Mutating a minibinder against a Maricaulis response regulator receiver protein

The target is a response regulator receiver protein from the bacterium Maricaulis. Its binding site spans a helix, neighbouring strands and loops, and the C-terminal tail.

Target sequence: MNMPRPARILLVEDNSGDEFLVRDAFERGRARHQLEVVRDGEAALDRLRGLGEHSEKQAPDLILLDLNLPKIDGRDVLKSVKTDKALASIPVLVLTTSSAQSDVTGCYSLHANAYLTKPFDALGYEEIVEAVENFWFATAVLPSQNPAPH

Starting binder, 76 residues: PTKEEVEALVEMLLELAAKNKSVFQFRIVFLLYLQYVFGDIVIELGENKFAVKLDDGEKFEFEVDYEEAYKRLKAQ

The two are predicted to dock like this:
């Protein structure tokens, strides 16, 4: 039986309450995980771009991204990730309070993998995390056109 | 990939995603599957519209009605 390694999740979120809800949902989930949190867009890009500078750190398998971030806005983070060939293969799920159509359209034009409005309660977060877990387990059997080096 | 290969893969991914408990999870998982399987040759044109770059240089565009697809696949 091939068990997947713990998924490496990068959460970009400046609100400690929202961070707790995500962390709690992953901790209550059924899969092993490594959750790393950065609290602004500058820290997110430094973390992602510093892979060579931080040789022991590995690329995340998935990014959960809030649009409303101090310093560098989440849309600029998304654009930077999706236009950098070393990072573009990393799935990005936008998880934010905004439901404005311009934000939704903008994120898809920048190739966000999904745009999700933050749930109102812990159950909604559990539902999102369960989907992420289901995806991660499926990677053991799904074909990959070009498995990215990490 | 050829158009036929893309069509077959997309249907397989929809069927696998439909094993989830809700249309909400179905959509999330399907989107993640698309990225994982197709990588940079898939272009997301909107919440439910996509294009995949084919071997011959053409694009194959498709749309997913998540509610209808989920309902159909769960009935099977």
């Amino acid at each position: 039986m091939n068990m997947p390694r713990p998924a490496r999740i990068l959460l970009v979120e400046d609100n400690s309450g929202d961070e707790f809800l995500v962390r709690d949902a992953f901790e209550r989930g059924r899969a092993r995980h490594q959750l790393e949190v950065v609290r602004d867009g500058e820290a997110a890009l430094d973390r992602l771009r510093g892979l060579g500078e931080h040789s022991e750190k590995q690329a995340p398998d998935l990014i959960l991204l809030d649009l409303n971030l101090p310093k560098i806005d989440g849309r600029d983070v998304l654009k930077s990730v999706k236009t950098d060939k070393a990072l573009a293969s990393i799935p990005v799920l936008v998880l934010t309070t905004s439901s404005a159509q311009s934000d939704v359209t903008g994120c898809y034009s920048l190739h966000a993998n999904a745009y999700l409005t933050k749930p109102f309660d812990a159950l909604g977060y559990e539902e999102i995390v369960e989907a992420v877990e289901n995806f991660w387990f499926a990677t053991a059997v799904l074909p990959s056109q070009n498995p990215a080096p990490h | 990939p050829t158009k036929e290969e893309v069509e077959a893969l997309v249907e397989m991914l929809l069927e696998l995603a439909a094993k989830n408990k809700s249309v909400f999870q179905f959509r999330i998982v399907f989107l993640l599957y698309l990225q994982y399987v197709f990588g940079d040759i898939v272009i997301e044109l909107g919440e439910n519209k996509f294009a995949v770059k084919l071997d011959d240089g053409e694009k194959f565009e498709f749309e997913v009605d998540y509610e209808e697809a989920y309902k159909r696949l769960k009935a099977q």

The site has a nonpolar centre, including target L62, L93, A131 and F135, bordered by polar residues such as N113, E127 and E130. The binder lays its second helix across it. All structures and binding changes here are computed predictions, not laboratory measurements. Each trial mutates the running best, initially the starting design.

1. Is the Q25R+I41V variant going to bind the target worse? Yes, far worse, by prediction. Binder Q25, in the second helix, hydrogen-bonds to target E130 and the backbone of E127, while loop residue I41 rests against target Q145. The variant cannot be placed reliably on the target. Arginine may be too long to reproduce glutamine's bonds despite the acidic surroundings, although I41V could also contribute.

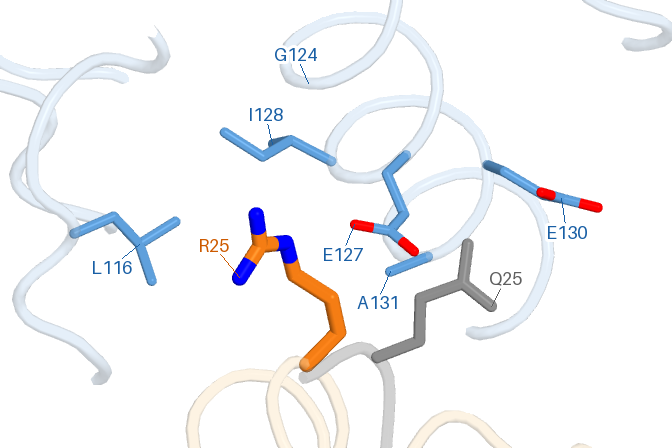
Q25R overlaid on the earlier pose near target E127, E130 and A131, with the old side chain gray, the new one orange and target residues blue. The close-ups each come from a single predicted structure, whose polar contacts are dashed; some don't hold up in repeat predictions, and the text doesn't count them.

2. What's V29A+E47D likely to do to binding? Likely diminish it greatly. Binder V29, in the second helix, touches target A131, and loop residue E47 lies against target V104 and Y108. Both mutations shorten a side chain, which might loosen those contacts, but no clear binding arrangement emerges to show which matters.

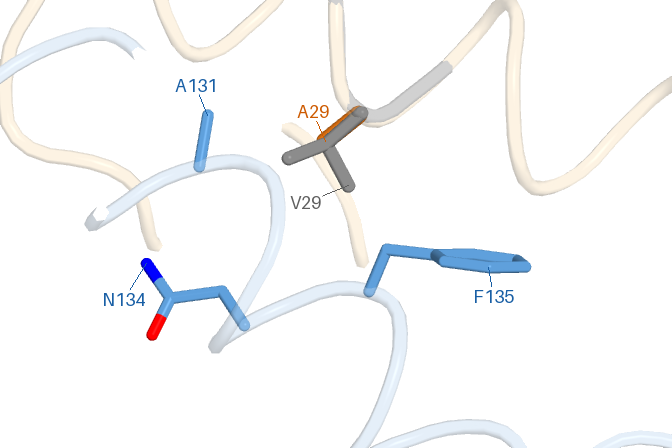
V29A overlaid on the earlier pose, beside target A131, N134 and F135.

3. After Q25M+L31Q+I43Q, how well does this binder bind? Probably much less well than before, and its placement becomes uncertain. Methionine cannot supply Q25's side-chain hydrogen bonds, and glutamine puts a polar group where binder L31 meets target N113 and A114. Either seems a likelier cause than changing I43, a first-strand residue that only grazes target H111.

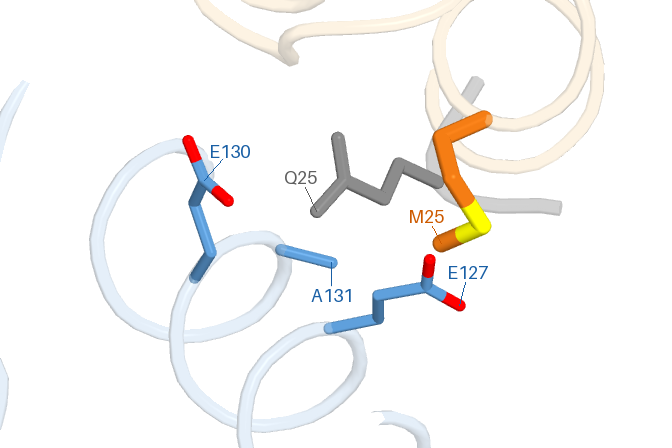
Q25M with target E127, E130 and A131.

4. Does L31A reduce binding to the target? Yes, it sharply reduces predicted binding. Binder L31 reaches from the second helix to target N113 and A114, and with alanine there is no dependable model of the complex. This single mutation suggests that a methyl group is too small to cover that patch.

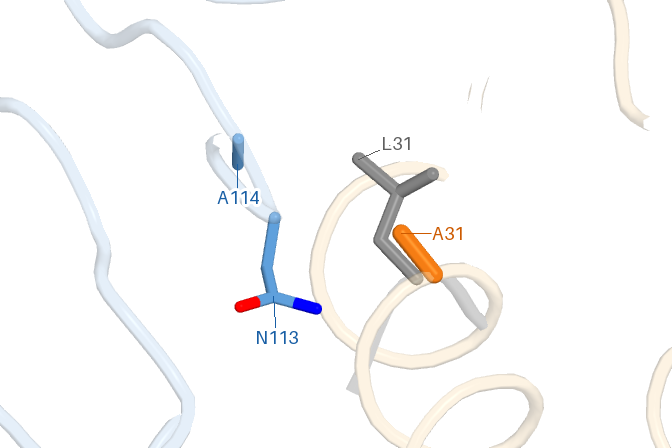
L31A overlaid on the earlier pose, beside target N113 and A114.

5. What consequence should S22K+F38H have for target engagement? Probably much weaker engagement, with no settled binding position. Binder S22, in a loop, hydrogen-bonds to target E127, whereas F38, in the second helix, only brushes target Q145. Lysine may not fit serine's short-range bond, or histidine may disturb the binder's own packing.

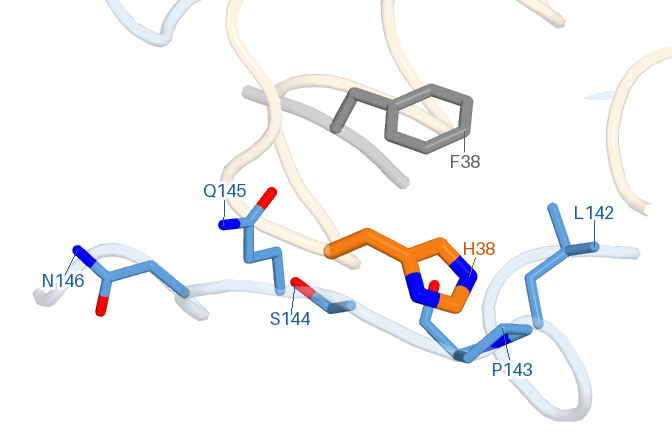
F38H overlaid on the earlier pose, near target L142 through N146.

6. What does R27T do to the binder's affinity for the target? It lowers the predicted affinity greatly. Binder R27 has only glancing contact with target Y108, Y115 and L116, so the contacts do not explain why the variant has no convincing fit. Threonine, branched near the backbone, might destabilize the second helix.

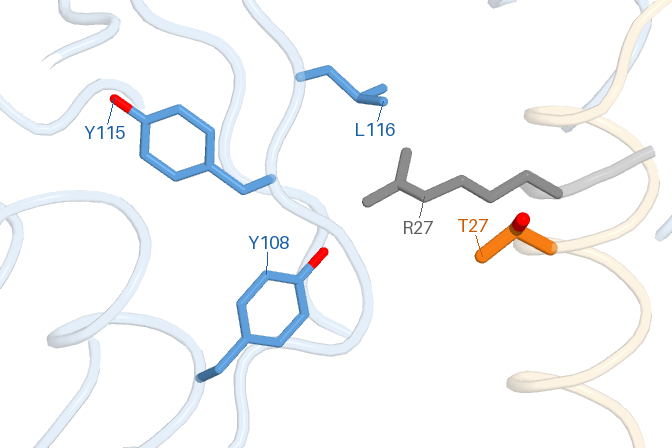
R27T overlaid on the earlier pose, near target Y108, Y115 and L116.

7. Is the L32K variant going to bind the target worse? Yes, it is expected to bind far worse. Binder L32, midway along the second helix, nestles among target L62, P91, L93 and F135. Lysine would bury a charge in this hydrophobic pocket, which probably explains why no reliable complex is found.

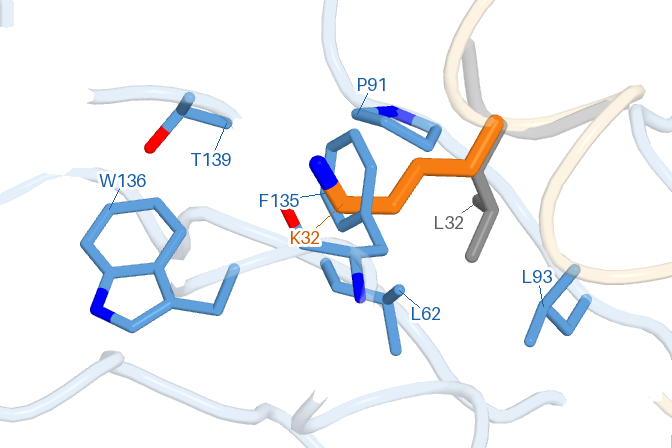
L32K overlaid on the earlier pose, among target L62, P91, L93 and F135.

8. What's S22Y+Y33V+I43N likely to do to binding? Likely diminish it severely, leaving the binder's position unresolved. A bulky ring replaces the serine bonded to target E127, while a short valine replaces the second-helix tyrosine covering target F135, A138 and L142. Binder I43, scarcely in contact, turns polar. Crowding and lost packing are both plausible causes.

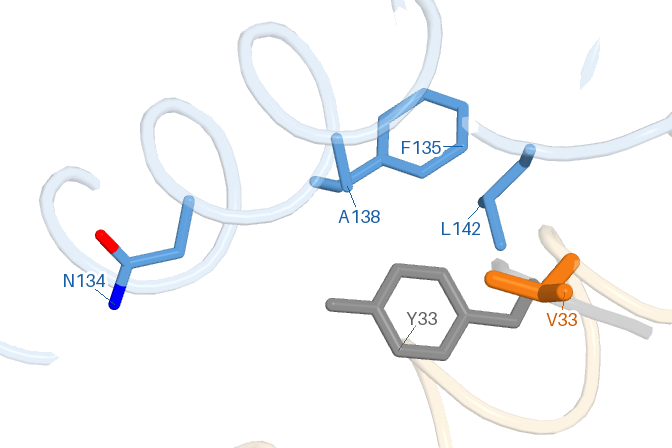
Y33V overlaid on the earlier pose, beside target F135, A138 and L142.

9. After F24K+L32Y+E47V, how well does this binder bind? Probably far less well, with no trustworthy placement. Binder F24, early in the second helix, leans on target L116, E127 and I128, and lysine lacks its broad nonpolar face. Tyrosine may overfill the pocket that holds binder L32, and E47V alters the loop beside target Y108. The effects cannot be separated.

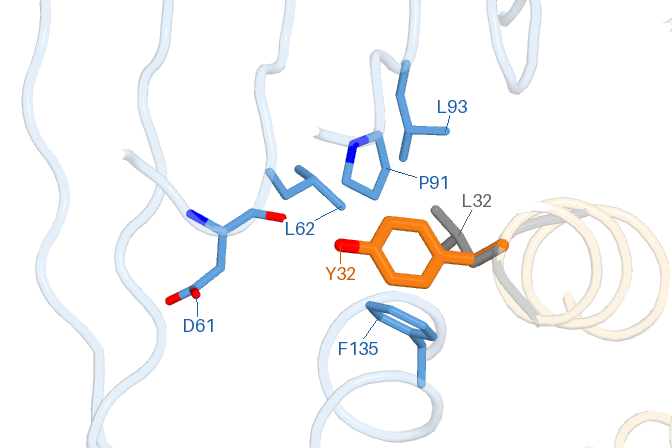
L32Y overlaid on the earlier pose, among target L62, P91, L93 and F135.

10. Does L16E reduce binding to the target? No, it increases predicted binding, and this variant becomes the running best. Binder L16, in the first helix, sits against target L142. The glutamate only skims target A138 and V141, while binder L13 takes up contact with L142. The benefit may come from this repacking, with a charged residue comfortable at the interface's edge.

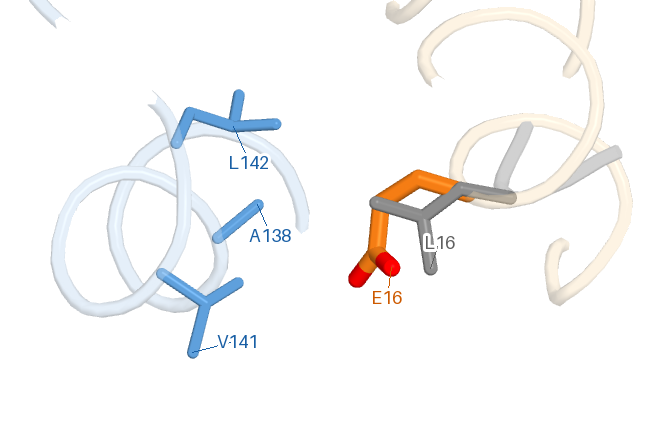
L16E with target A138, V141 and L142.

11. What consequence should Y33M+Q35I+I41E have for target engagement? Probably far weaker engagement, and the complex is poorly defined. Binder Q35, in the second helix, hydrogen-bonds to target N113 and the backbone of A88, which isoleucine's side chain cannot do. Methionine also removes the ring lying on target F135, and I41E adds a charge near target Q145, so the lost bonds are only one candidate.

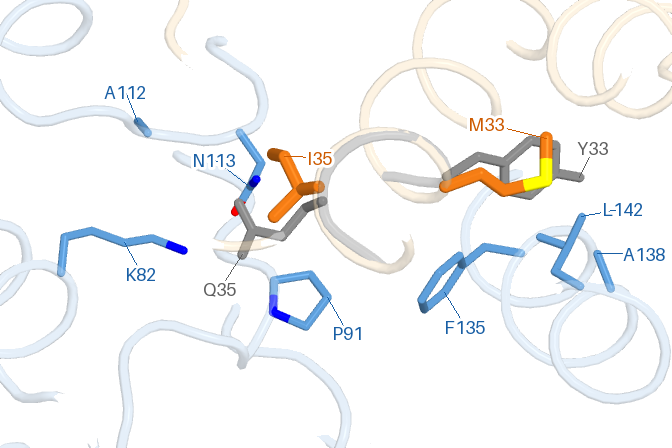
Q35I and Y33M overlaid on the earlier pose, near target P91, N113, F135 and L142.

12. What does M12F+Q25N+L32A do to the binder's affinity? It lowers the computed affinity steeply, with no credible docking arrangement. Alanine probably leaves a cavity beside target L62 and F135, and asparagine may fall short of target E127 and E130. M12F also enlarges the first-helix residue touching target P143.

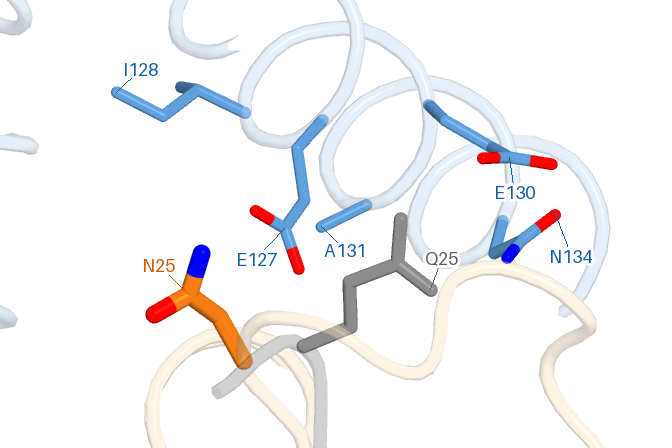
Q25N overlaid on the earlier pose, beside target E127, E130 and A131.

13. Is the N20A+Y33I+E47P variant going to bind the target worse? No, it is predicted to bind better, and all three mutations enter the running best. In the binder's loops, A20 gives up a hydrogen bond to target N134, and P47 has no steady contact where glutamate touched target Y108. Binder I33 keeps tyrosine's nonpolar contacts with target F135 and L142. Elsewhere, binder L9 reaches target P143 and binder M12 shifts to L142. That rearrangement may help, but no single mutation can be credited.

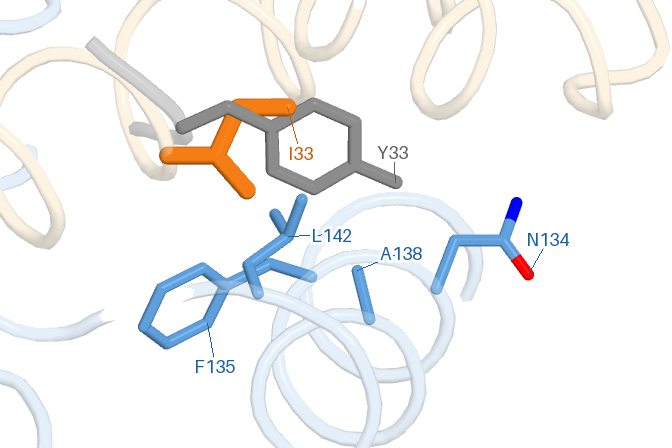
Y33I with target N134, F135, A138 and L142.

14. What's I28M+L31F+L32F likely to do to binding? Likely diminish it greatly. Along the binder's second helix, M28 trades target L116 for L93 and A114, and F31 moves from target A114 to N113. Binder F32 touches target P91, L93 and N113 as well as L62 and F135, but binder L9, K21 and Q25 lose packing contacts. Extra bulk at the centre may prop the edges apart.

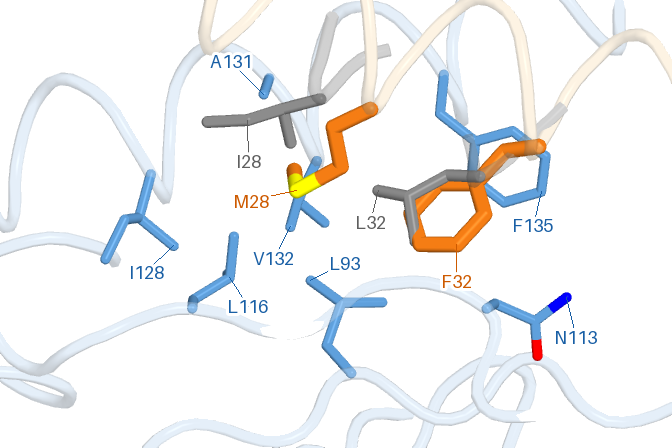
L32F and I28M with target L93, L116, A131 and F135.

15. After V29S+E44P, how well does this binder bind? Probably better than before, and both mutations join the running best. Serine replaces valine's nonpolar contact on target A131 with a hydrogen bond to its backbone. In the first strand, where binder E44 touched target A112, proline lies against target H111 and N113, and its backbone hydrogen-bonds to H111. Either new bond could help, as could proline's rigidity.

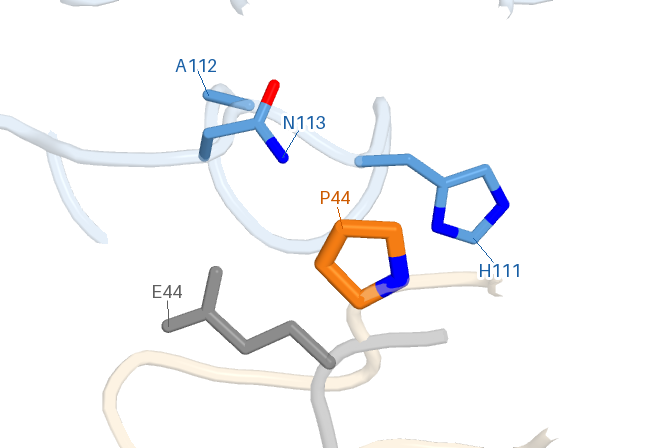
E44P with target H111, A112 and N113.

16. Does I33Y+I43Y reduce binding to the target? Yes, modelled binding falls a long way. The restored binder Y33 adds target L142 to its contacts with F135 and A138, while binder Y43 touches target H111 just as isoleucine does. However, binder L9, M12 and L13 lose their hold on target P143 and L142. Y33 may compete with the first helix for that tail, though I43Y cannot be excluded.

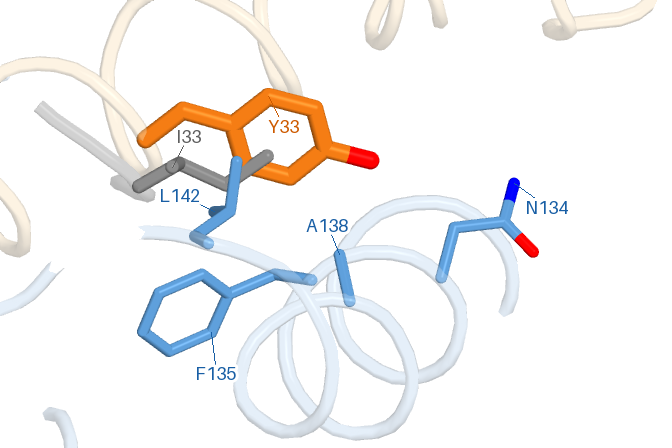
I33Y with target N134, F135, A138 and L142.

17. What consequence should E16R+F24Y+Q35E have for target engagement? Probably much weaker engagement. Binder R16 loses contact with target L142, and binder Y24 keeps target I128 but loses L116 and E127. Binder E35 forms a salt bridge with target K82 and still bonds to N113, but lacks glutamine's hydrogen bond to the A88 backbone. The salt bridge apparently does not make up for these combined losses.

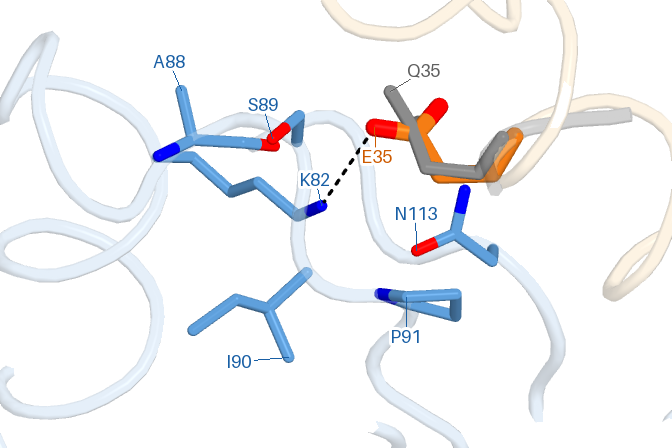
Q35E with target K82, A88, S89, P91 and N113.

The overall best design comes from trial 15. It carries L16E+N20A+V29S+Y33I+E44P+E47P and is predicted to bind far better than the start.

Final sequence: PTKEEVEALVEMLLEEAAKAKSVFQFRISFLLILQYVFGDIVIPLGPNKFAVKLDDGEKFEFEVDYEEAYKRLKAQ

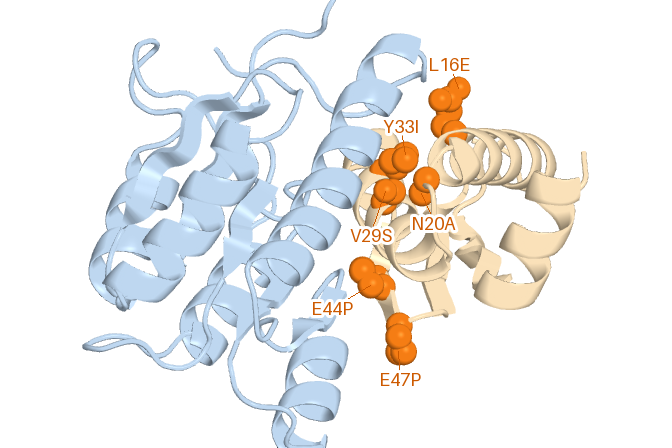
The whole final complex, with the target pale blue, the binder pale orange and side chains that differ from the start as orange spheres.

The predictions favor a binder whose second helix presents closely fitting nonpolar side chains. Single mutations give the clearest support to L31, against target N113 and A114, and L32, in the pocket around target L62 and F135. They also favor R27 over threonine, for unclear reasons. Binder F24, I28, I33 and Y36 extend the nonpolar face, and Q25 and Q35 flank the centre with amides that bond to both target side chains and backbone.

Around this core, the favored design holds target L142 and P143 with nonpolar L9, M12 and L13, and has glutamate rather than leucine at binder position 16. Its small A20, hydrogen-bonding S29, compact I33 and prolines at 44 and 47 are supported only in combination. The predictions argue against shrinking L31 to alanine or putting a charge at position 32 and, more tentatively, against crowding the centre with aromatic rings or replacing either of the two glutamines.